# A nanobody against archaeal ribonuclease P protein component 2

The site on archaeal ribonuclease P protein component 2 posed a mixed chemical problem. Exposed hydrophobic side chains on its helices lay beside a strand with backbone groups open to hydrogen bonding, and acids and lysines bordered both. A binder had to cover the greasy surface while leaving those polar groups with partners or with access to water.

Target sequence: MKTILPTLKERNRYLVYEVKENGKCTLNEIRQEMKRAMLQFLGEFEYAKANVLILDDFKKNRGIIKVGHKHVDKVKVALMFIKKFIVETKGVSGTLKKARIKFIGG

Starting nanobody: QVQLVESGGALVQPGGSLRLSCAASGFLSPDNAMRWYRQAPGKEREWVAGMYAGYGLISYEDSVKGRFTISRDDARNTVYLQMNSLKPEDTAVYYCNVSSGSSYWGQGTQVTVSS

Structure prediction before any mutation:
Amino acid sequence: MKTILPTLKERNRYLVYEVKENGKCTLNEIRQEMKRAMLQFLGEFEYAKANVLILDDFKKNRGIIKVGHKHVDKVKVALMFIKKFIVETKGVSGTLKKARIKFIGG
Amino acid sequence: QVQLVESGGALVQPGGSLRLSCAASGFLSPDNAMRWYRQAPGKEREWVAGMYAGYGLISYEDSVKGRFTISRDDARNTVYLQMNSLKPEDTAVYYCNVSSGSSYWGQGTQVTVSS
Repeated sequence: MKTILPTLKERNRYLVYEVKENGKCTLNEIRQEMKRAMLQFLGEFEYAKANVLILDDFKKNRGIIKVGHKHVDKVKVALMFIKKFIVETKGVSGTLKKARIKFIGG
Repeated sequence: QVQLVESGGALVQPGGSLRLSCAASGFLSPDNAMRWYRQAPGKEREWVAGMYAGYGLISYEDSVKGRFTISRDDARNTVYLQMNSLKPEDTAVYYCNVSSGSSYWGQGTQVTVSS
């Protein structure tokens, strides 16, 4: 296990989320609502520092958000406060490859 | 795994008050987001209130702000919704939701505000 200099290797995190809801939203609506929720919760200044990117990956109601490692917890909370649908955070990985293999591609 | 049971719903007159309870079967941690939703007949479910203890966050839908208060009692493993100044438009089935990685729902409790 490599524990030396973890901050240099873990500057970004890849959050796997799953959308759960009773109604249906288009992918565009889901992405816009997640962006709105994160911006509203973090505010413009911290949102910019978090370097959030909602990736194009979306399969079986799961997707990936890239975010700075210091801001992962606040992004999780912002997603919990979305009103239109429920978002579960299924896992956080240090690399995109791990996120795609373990949580999306299975 | 968490099971949730809501209680406290009743028939009240406009201007009245009710306190809803949501008892959890498992331990509630500071990392749980706790939410109340409501659904009126023939309408979609709407978010009412939410809290997340980890950041001291509490938020309300605009129409209930100042009238409703969400809280938690960790000793009783319970989430509350204190509802004051009730109006006919508050009539709905109220649902508790608790989430961390997975999301758990209660069965709902009926609140009816009618003169």

Residues are numbered sequentially along each chain, not by an antibody scheme. All structures here were computer models, and every binding outcome was predicted from them rather than measured.

In the starting model, the nanobody's CDR1 and CDR2 faced the target's helical surface around V77, M80 and F81, while CDR3 ran beside the strand carrying E88. From the framework, Y37 and W105 rested on target I86, and W47 on target K83. A script chose the edits, applying each set to the running best.

## The helical face and the neighbouring strand

Step 1 made R35L in CDR1 and G50Q in CDR2, and the variant came out behind the starting design in the prediction. The binder's R35 had donated a hydrogen bond to the backbone of target M80, and G50 had only grazed target F81. The variant could not be placed on the target with confidence. Leucine cannot make that hydrogen bond, and glutamine adds bulk where there was no side chain, so either edit may have been responsible.

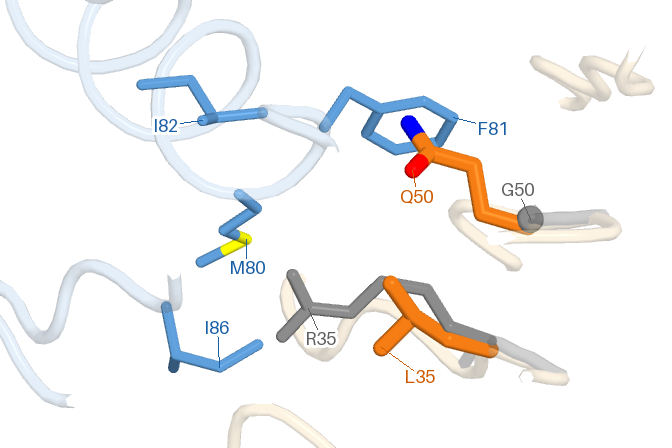
R35L and G50Q laid onto the earlier pose near target M80, F81, I82 and I86, with old side chains gray, new ones orange and target residues blue. In every panel, a dashed line is a polar contact in that particular model; a bond that most other predictions lack is treated as absent in the text.

The CDR3 edits N97G, S102R and S103P, in step 2, also came out behind in the prediction. N97 had lightly touched target I86, and S102 target E88 and K90, while S103 had lain against E88 and hydrogen-bonded to it through the main chain. No reliable pose emerged. Proline lacks an amide hydrogen and restricts the backbone, which could disrupt such a bond, though it was not tested alone.

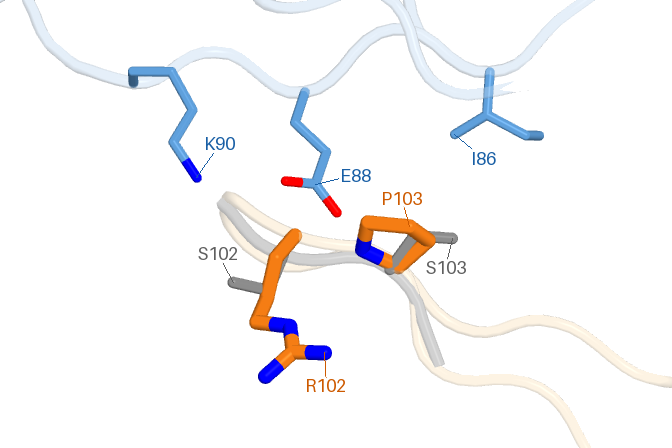
S103P and S102R laid onto the earlier pose beside target I86, E88 and K90.

Step 3 paired R35Y with Y52I in CDR2, and the prediction put it behind the running best. The edits removed the arginine that bonded to the backbone of target M80 and the ring that covered target V77 and F81. With the new pose uncertain, their effects could not be separated.

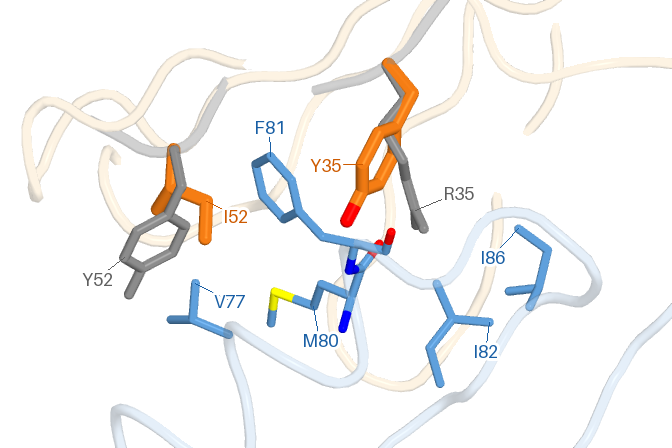
R35Y and Y52I laid onto the earlier pose near target V77, M80, F81, I82 and I86.

In step 4, A33I in CDR1, Y55R in CDR2 and G101N in CDR3 together came out behind in the prediction. A33 had sat against target M80, Y55 against K74 and V77, and G101 at the fringe of E88, T89 and K90. The modelling gave no dependable arrangement. An arginine near the target's K74 might have been repelled, but the other edits also added bulk.

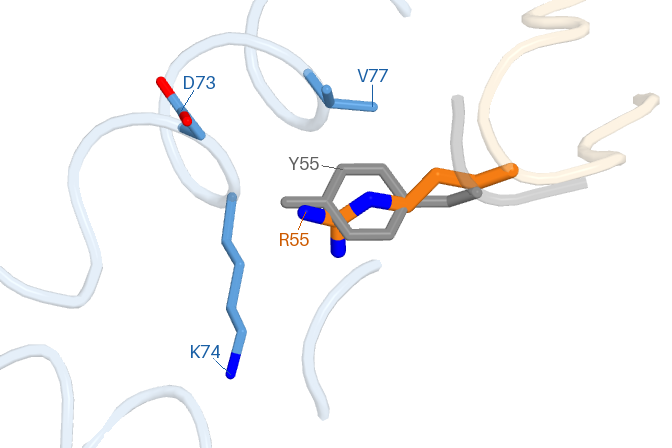
Y55R beside target D73, K74 and V77.

Step 5 introduced S102T and S103T in CDR3, and came out ahead in the prediction, becoming the running best. T102 brushed target E88 and K90 much as the serine had. T103 kept the backbone hydrogen bond to E88, added a side-chain bond to it and packed against target I86. Threonine offers both a hydroxyl and a methyl group, which plausibly suited a spot with an acid next to a hydrophobic residue. The new contacts were at 103, but the gain belonged to the pair.

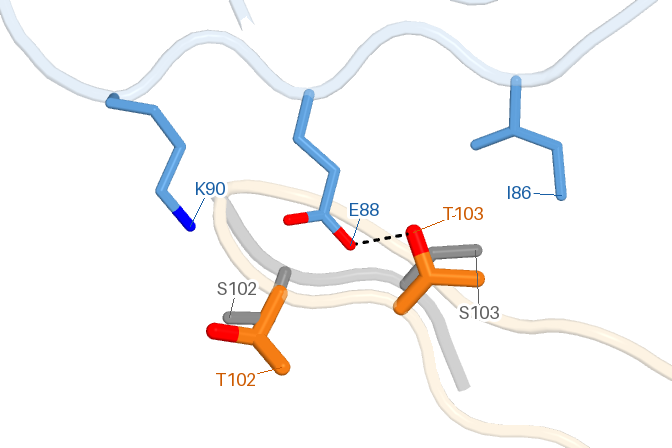
S103T and S102T alongside target I86, E88 and K90.

## CDR1, CDR2 and the edge of CDR3

With L28I, N32S and M34V in CDR1, step 6 came out about level in the prediction, and the edits were not kept. None of these positions had a steady contact with the target before or after, which fitted the lack of effect.

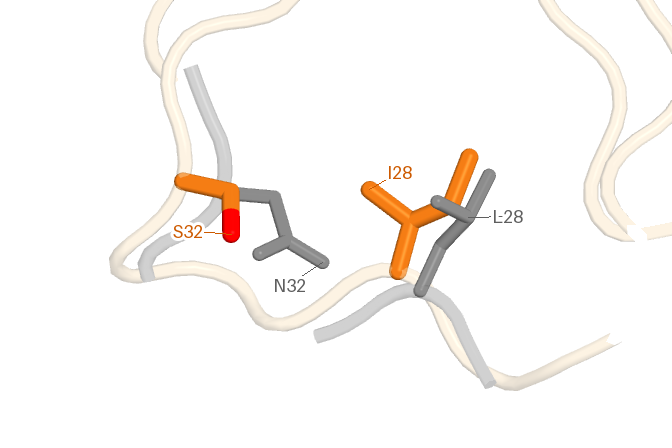
L28I and N32S, with no target residue close enough to be drawn.

Y52V and L57I, both in CDR2, left step 7 far behind in the prediction. In the running best, Y52 had spread over target V77, M80 and F81, and L57 had lain against F41 and F81. The variant had no trustworthy pose. Both replacements were hydrophobic, so greasiness alone was apparently not enough, and their branching close to the backbone may have fitted poorly.

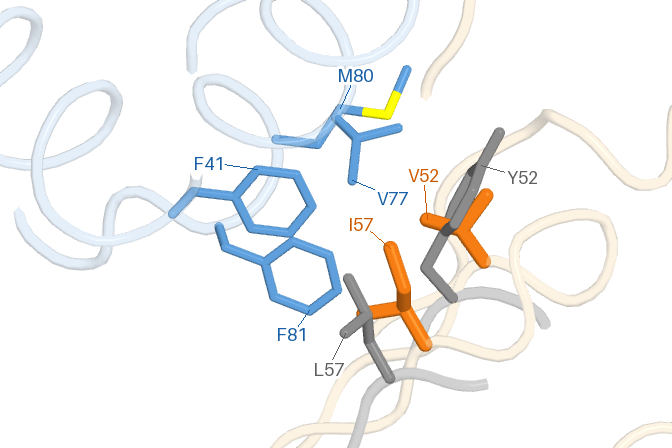
Y52V and L57I facing target F41, V77, M80 and F81.

Step 8 combined D31E in CDR1, G50S and T103E, and came out far behind in the prediction. D31 and G50 had made only glancing contact with target M80 and F81, respectively, whereas T103 had engaged both I86 and E88. No convincing complex was obtained. Replacing a hydroxyl that bonded to E88 with another negative charge was a likely cause, although the edit was not isolated.

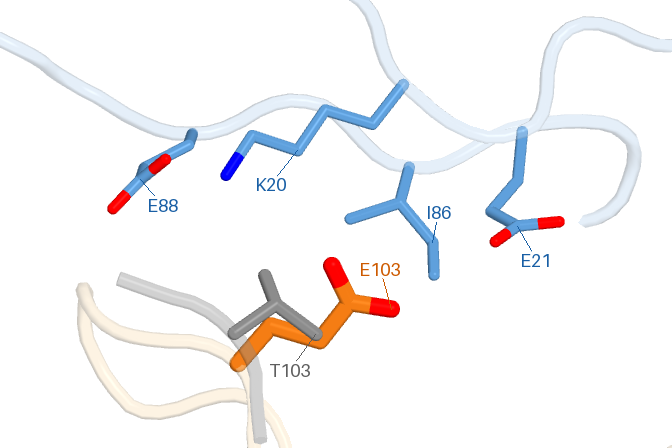
T103E among target K20, E21, I86 and E88.

Step 9 made the single edit Y55G, which the prediction placed far behind. The tyrosine had packed against target K74 and V77, and without it the binder found no well-defined pose. An aromatic ring can cover both a valine and the hydrocarbon stem of a lysine. Glycine offers no such surface and also loosens the loop, and both effects may have mattered.

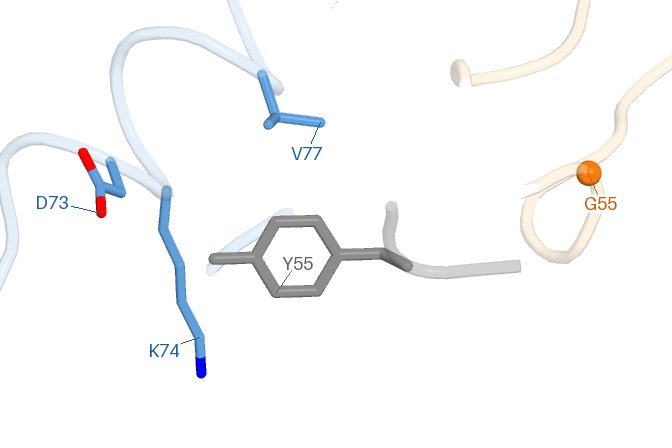
Y55G laid onto the earlier pose near target D73, K74 and V77.

Y52F and the CDR3 edit S100T made up step 10, which fell far behind in the prediction. Y52 had covered target V77, M80 and F81, while S100 had just reached M80 and T89. The variant's placement was uncertain. One edit removed only a hydroxyl and the other added only a methyl, and the earlier contacts did not explain so large a loss.

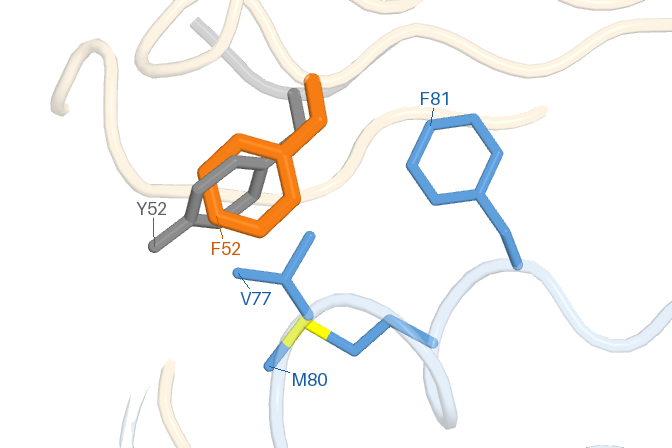
Y52F next to target V77, M80 and F81.

Step 11 joined G50D to S100T and likewise came out far behind in the prediction. The original residues had made only marginal contacts, G50 with target F81 and S100 with M80 and T89, and the variant gave no credible pose. A carboxylate beside a phenylalanine could be costly to bury, but S100T, shared with the previous step, was also a suspect.

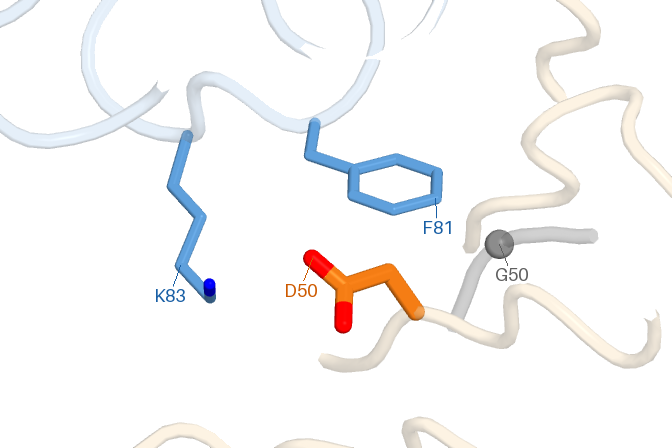
G50D near target F81 and K83.

## CDR3 along the target strand

G101S alone, in step 12, came out ahead in the prediction and was carried forward. S101 kept the backbone hydrogen bond to target K90 that G101 had made in the running best. Its neighbour S100 gained a backbone-to-backbone hydrogen bond with target T89. Since serine is less flexible than glycine, it may have steadied the loop in a shape that paired with the strand.

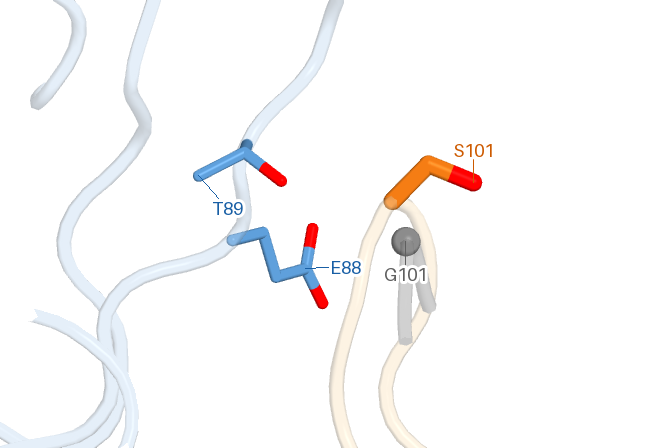
G101S beside target E88 and T89.

For step 13, with G50M, S100N and T103S, the prediction was far behind the new running best. M50 packed on target F81, which glycine had hardly reached. N100 retained the backbone bond to T89, and S103 retained the hydrogen bonds to E88. Elsewhere, the binder's framework Y60 lost its backbone hydrogen bond to target K83. Methionine may have nudged that part of the binder away, but the surviving contacts gave little account of the size of the drop.

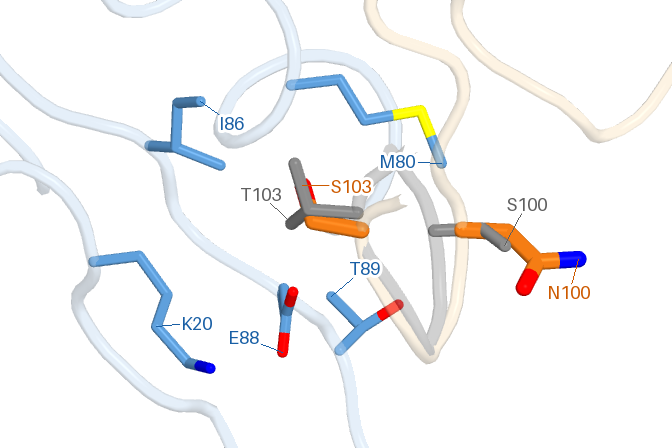
T103S and S100N with target K20, M80, I86, E88 and T89.

Step 14 brought together A33G, S100P and S101R, and landed far behind in the prediction. A33 had packed on target M80, while the backbones of S100 and S101 had bonded to T89 and K90. The complex could no longer be modelled with confidence. Glycine removed a packing surface, proline constrained the strand-pairing segment, and arginine brought positive charge near a lysine, so any of them could have contributed.

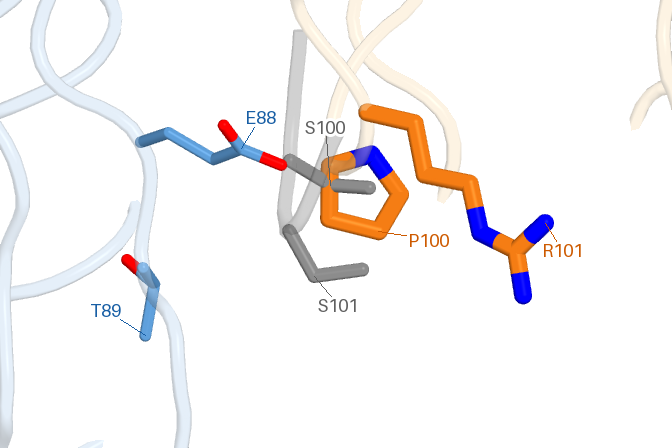
S100P and S101R near target E88 and T89.

## The hydrophobic patch and the CDR3 contacts

Step 15 made P30S and A33V in CDR1 with Y52S in CDR2, and came out far ahead in the prediction, becoming the running best. Position 30 had no steady target contact either way. V33 reached target V77, M80 and F81, where alanine had packed only on M80, and S52 kept just the F81 contact of the former tyrosine. The larger residue at 33 seemed to take over surface vacated by the smaller one at 52, though no edit was tested alone.

Nearby, the binder's D31 gained packing on target V77 despite approaching the like-charged D73. The contact with target F41 passed from the binder's Y55 to its S59.

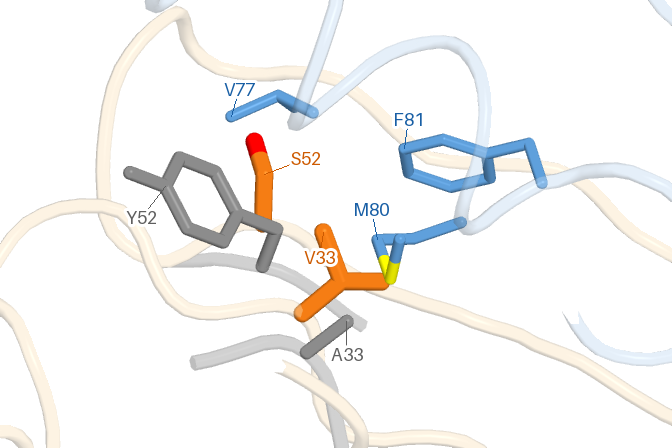
A33V and Y52S against target V77, M80 and F81.

The CDR3 pair S99H and S100I put step 16 far behind in the prediction. S99 had only skimmed target M80, I86 and V87, whereas H99 packed on M80 and hydrogen-bonded to T89. However, I100 lost the backbone pairing with T89, and S101 lost its bond to K90. The binder's D31 left target V77, and Y55 replaced S59 against F41. New contacts from R35 to target M80 and from S59 to target K83 did not compensate. The bulkier side chains probably pushed CDR3 off the strand.

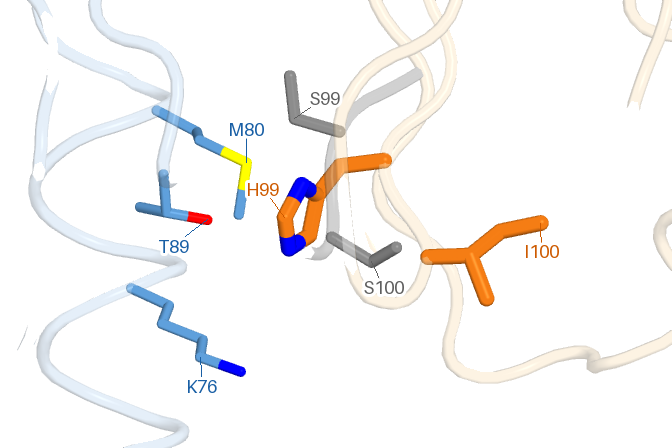
S99H and S100I near target K76, M80 and T89, with the old binder laid onto the new pose.

Step 17 made T103N alone, and it came out far behind in the prediction. N103 kept the hydrogen bonds to target E88 and packed against that residue, but lost threonine's contact with I86. The binder's S99 gained a hydrogen bond to the backbone of target V87, while D31 again left V77 and Y55 displaced S59 at F41. This suggested that bonding to E88 was insufficient without threonine's compact shape and methyl group.

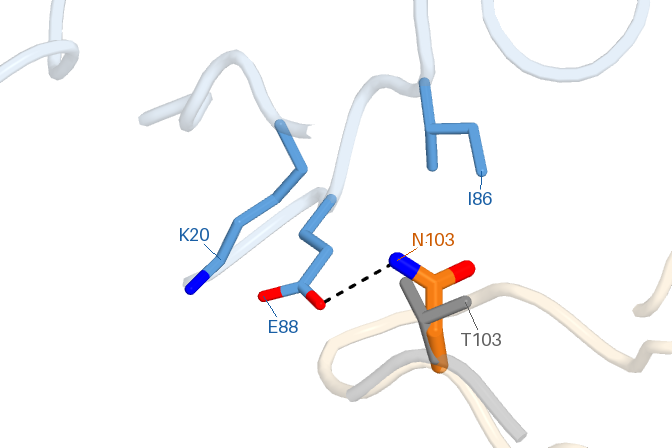
T103N beside target K20, I86 and E88.

## What this target wants from a binder

The best design overall came from step 15 and carried P30S, A33V, Y52S, G101S, S102T and S103T. It came out far ahead of the start in the prediction, with a confidently modelled interface.

Final nanobody: QVQLVESGGALVQPGGSLRLSCAASGFLSSDNVMRWYRQAPGKEREWVAGMSAGYGLISYEDSVKGRFTISRDDARNTVYLQMNSLKPEDTAVYYCNVSSSTTYWGQGTQVTVSS

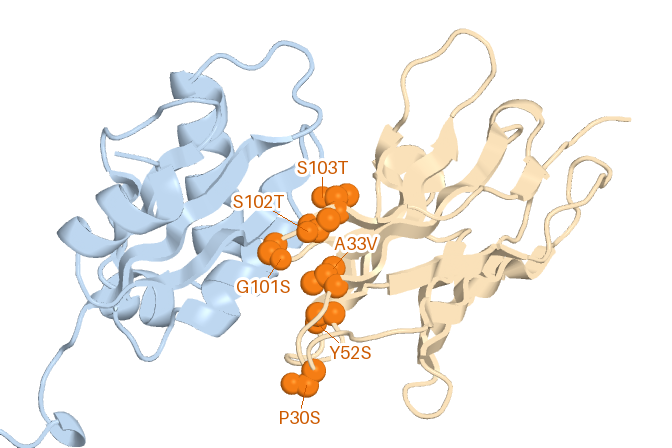
The whole final complex, with the target pale blue, the binder pale orange and side chains that differ from the start as orange spheres.

On the helical face, the predictions favored a compact hydrophobic valine at binder position 33, over target V77, M80 and F81, in combination with a small serine at 52. They favored keeping the aromatic Y55 against target K74 and V77, L57 against F41 and F81, and R35 as a donor to the M80 backbone. In the framework, Y37 and W105 covered target I86, W47 and Y60 met K83, and R45 formed a salt bridge with E21.

Along the strand, the predictions favored serines at 100 and 101, whose backbones bonded to target T89 and K90, and threonine at 103 to serve both I86 and E88. They argued most directly against glycine at 55 and asparagine at 103. Every variant that replaced R35, G50 or S100 also fell behind, as did those with proline or glutamate at 103, although those edits always came with others. Extra side-chain contacts did not rescue the variants that lost backbone hydrogen bonds to the target.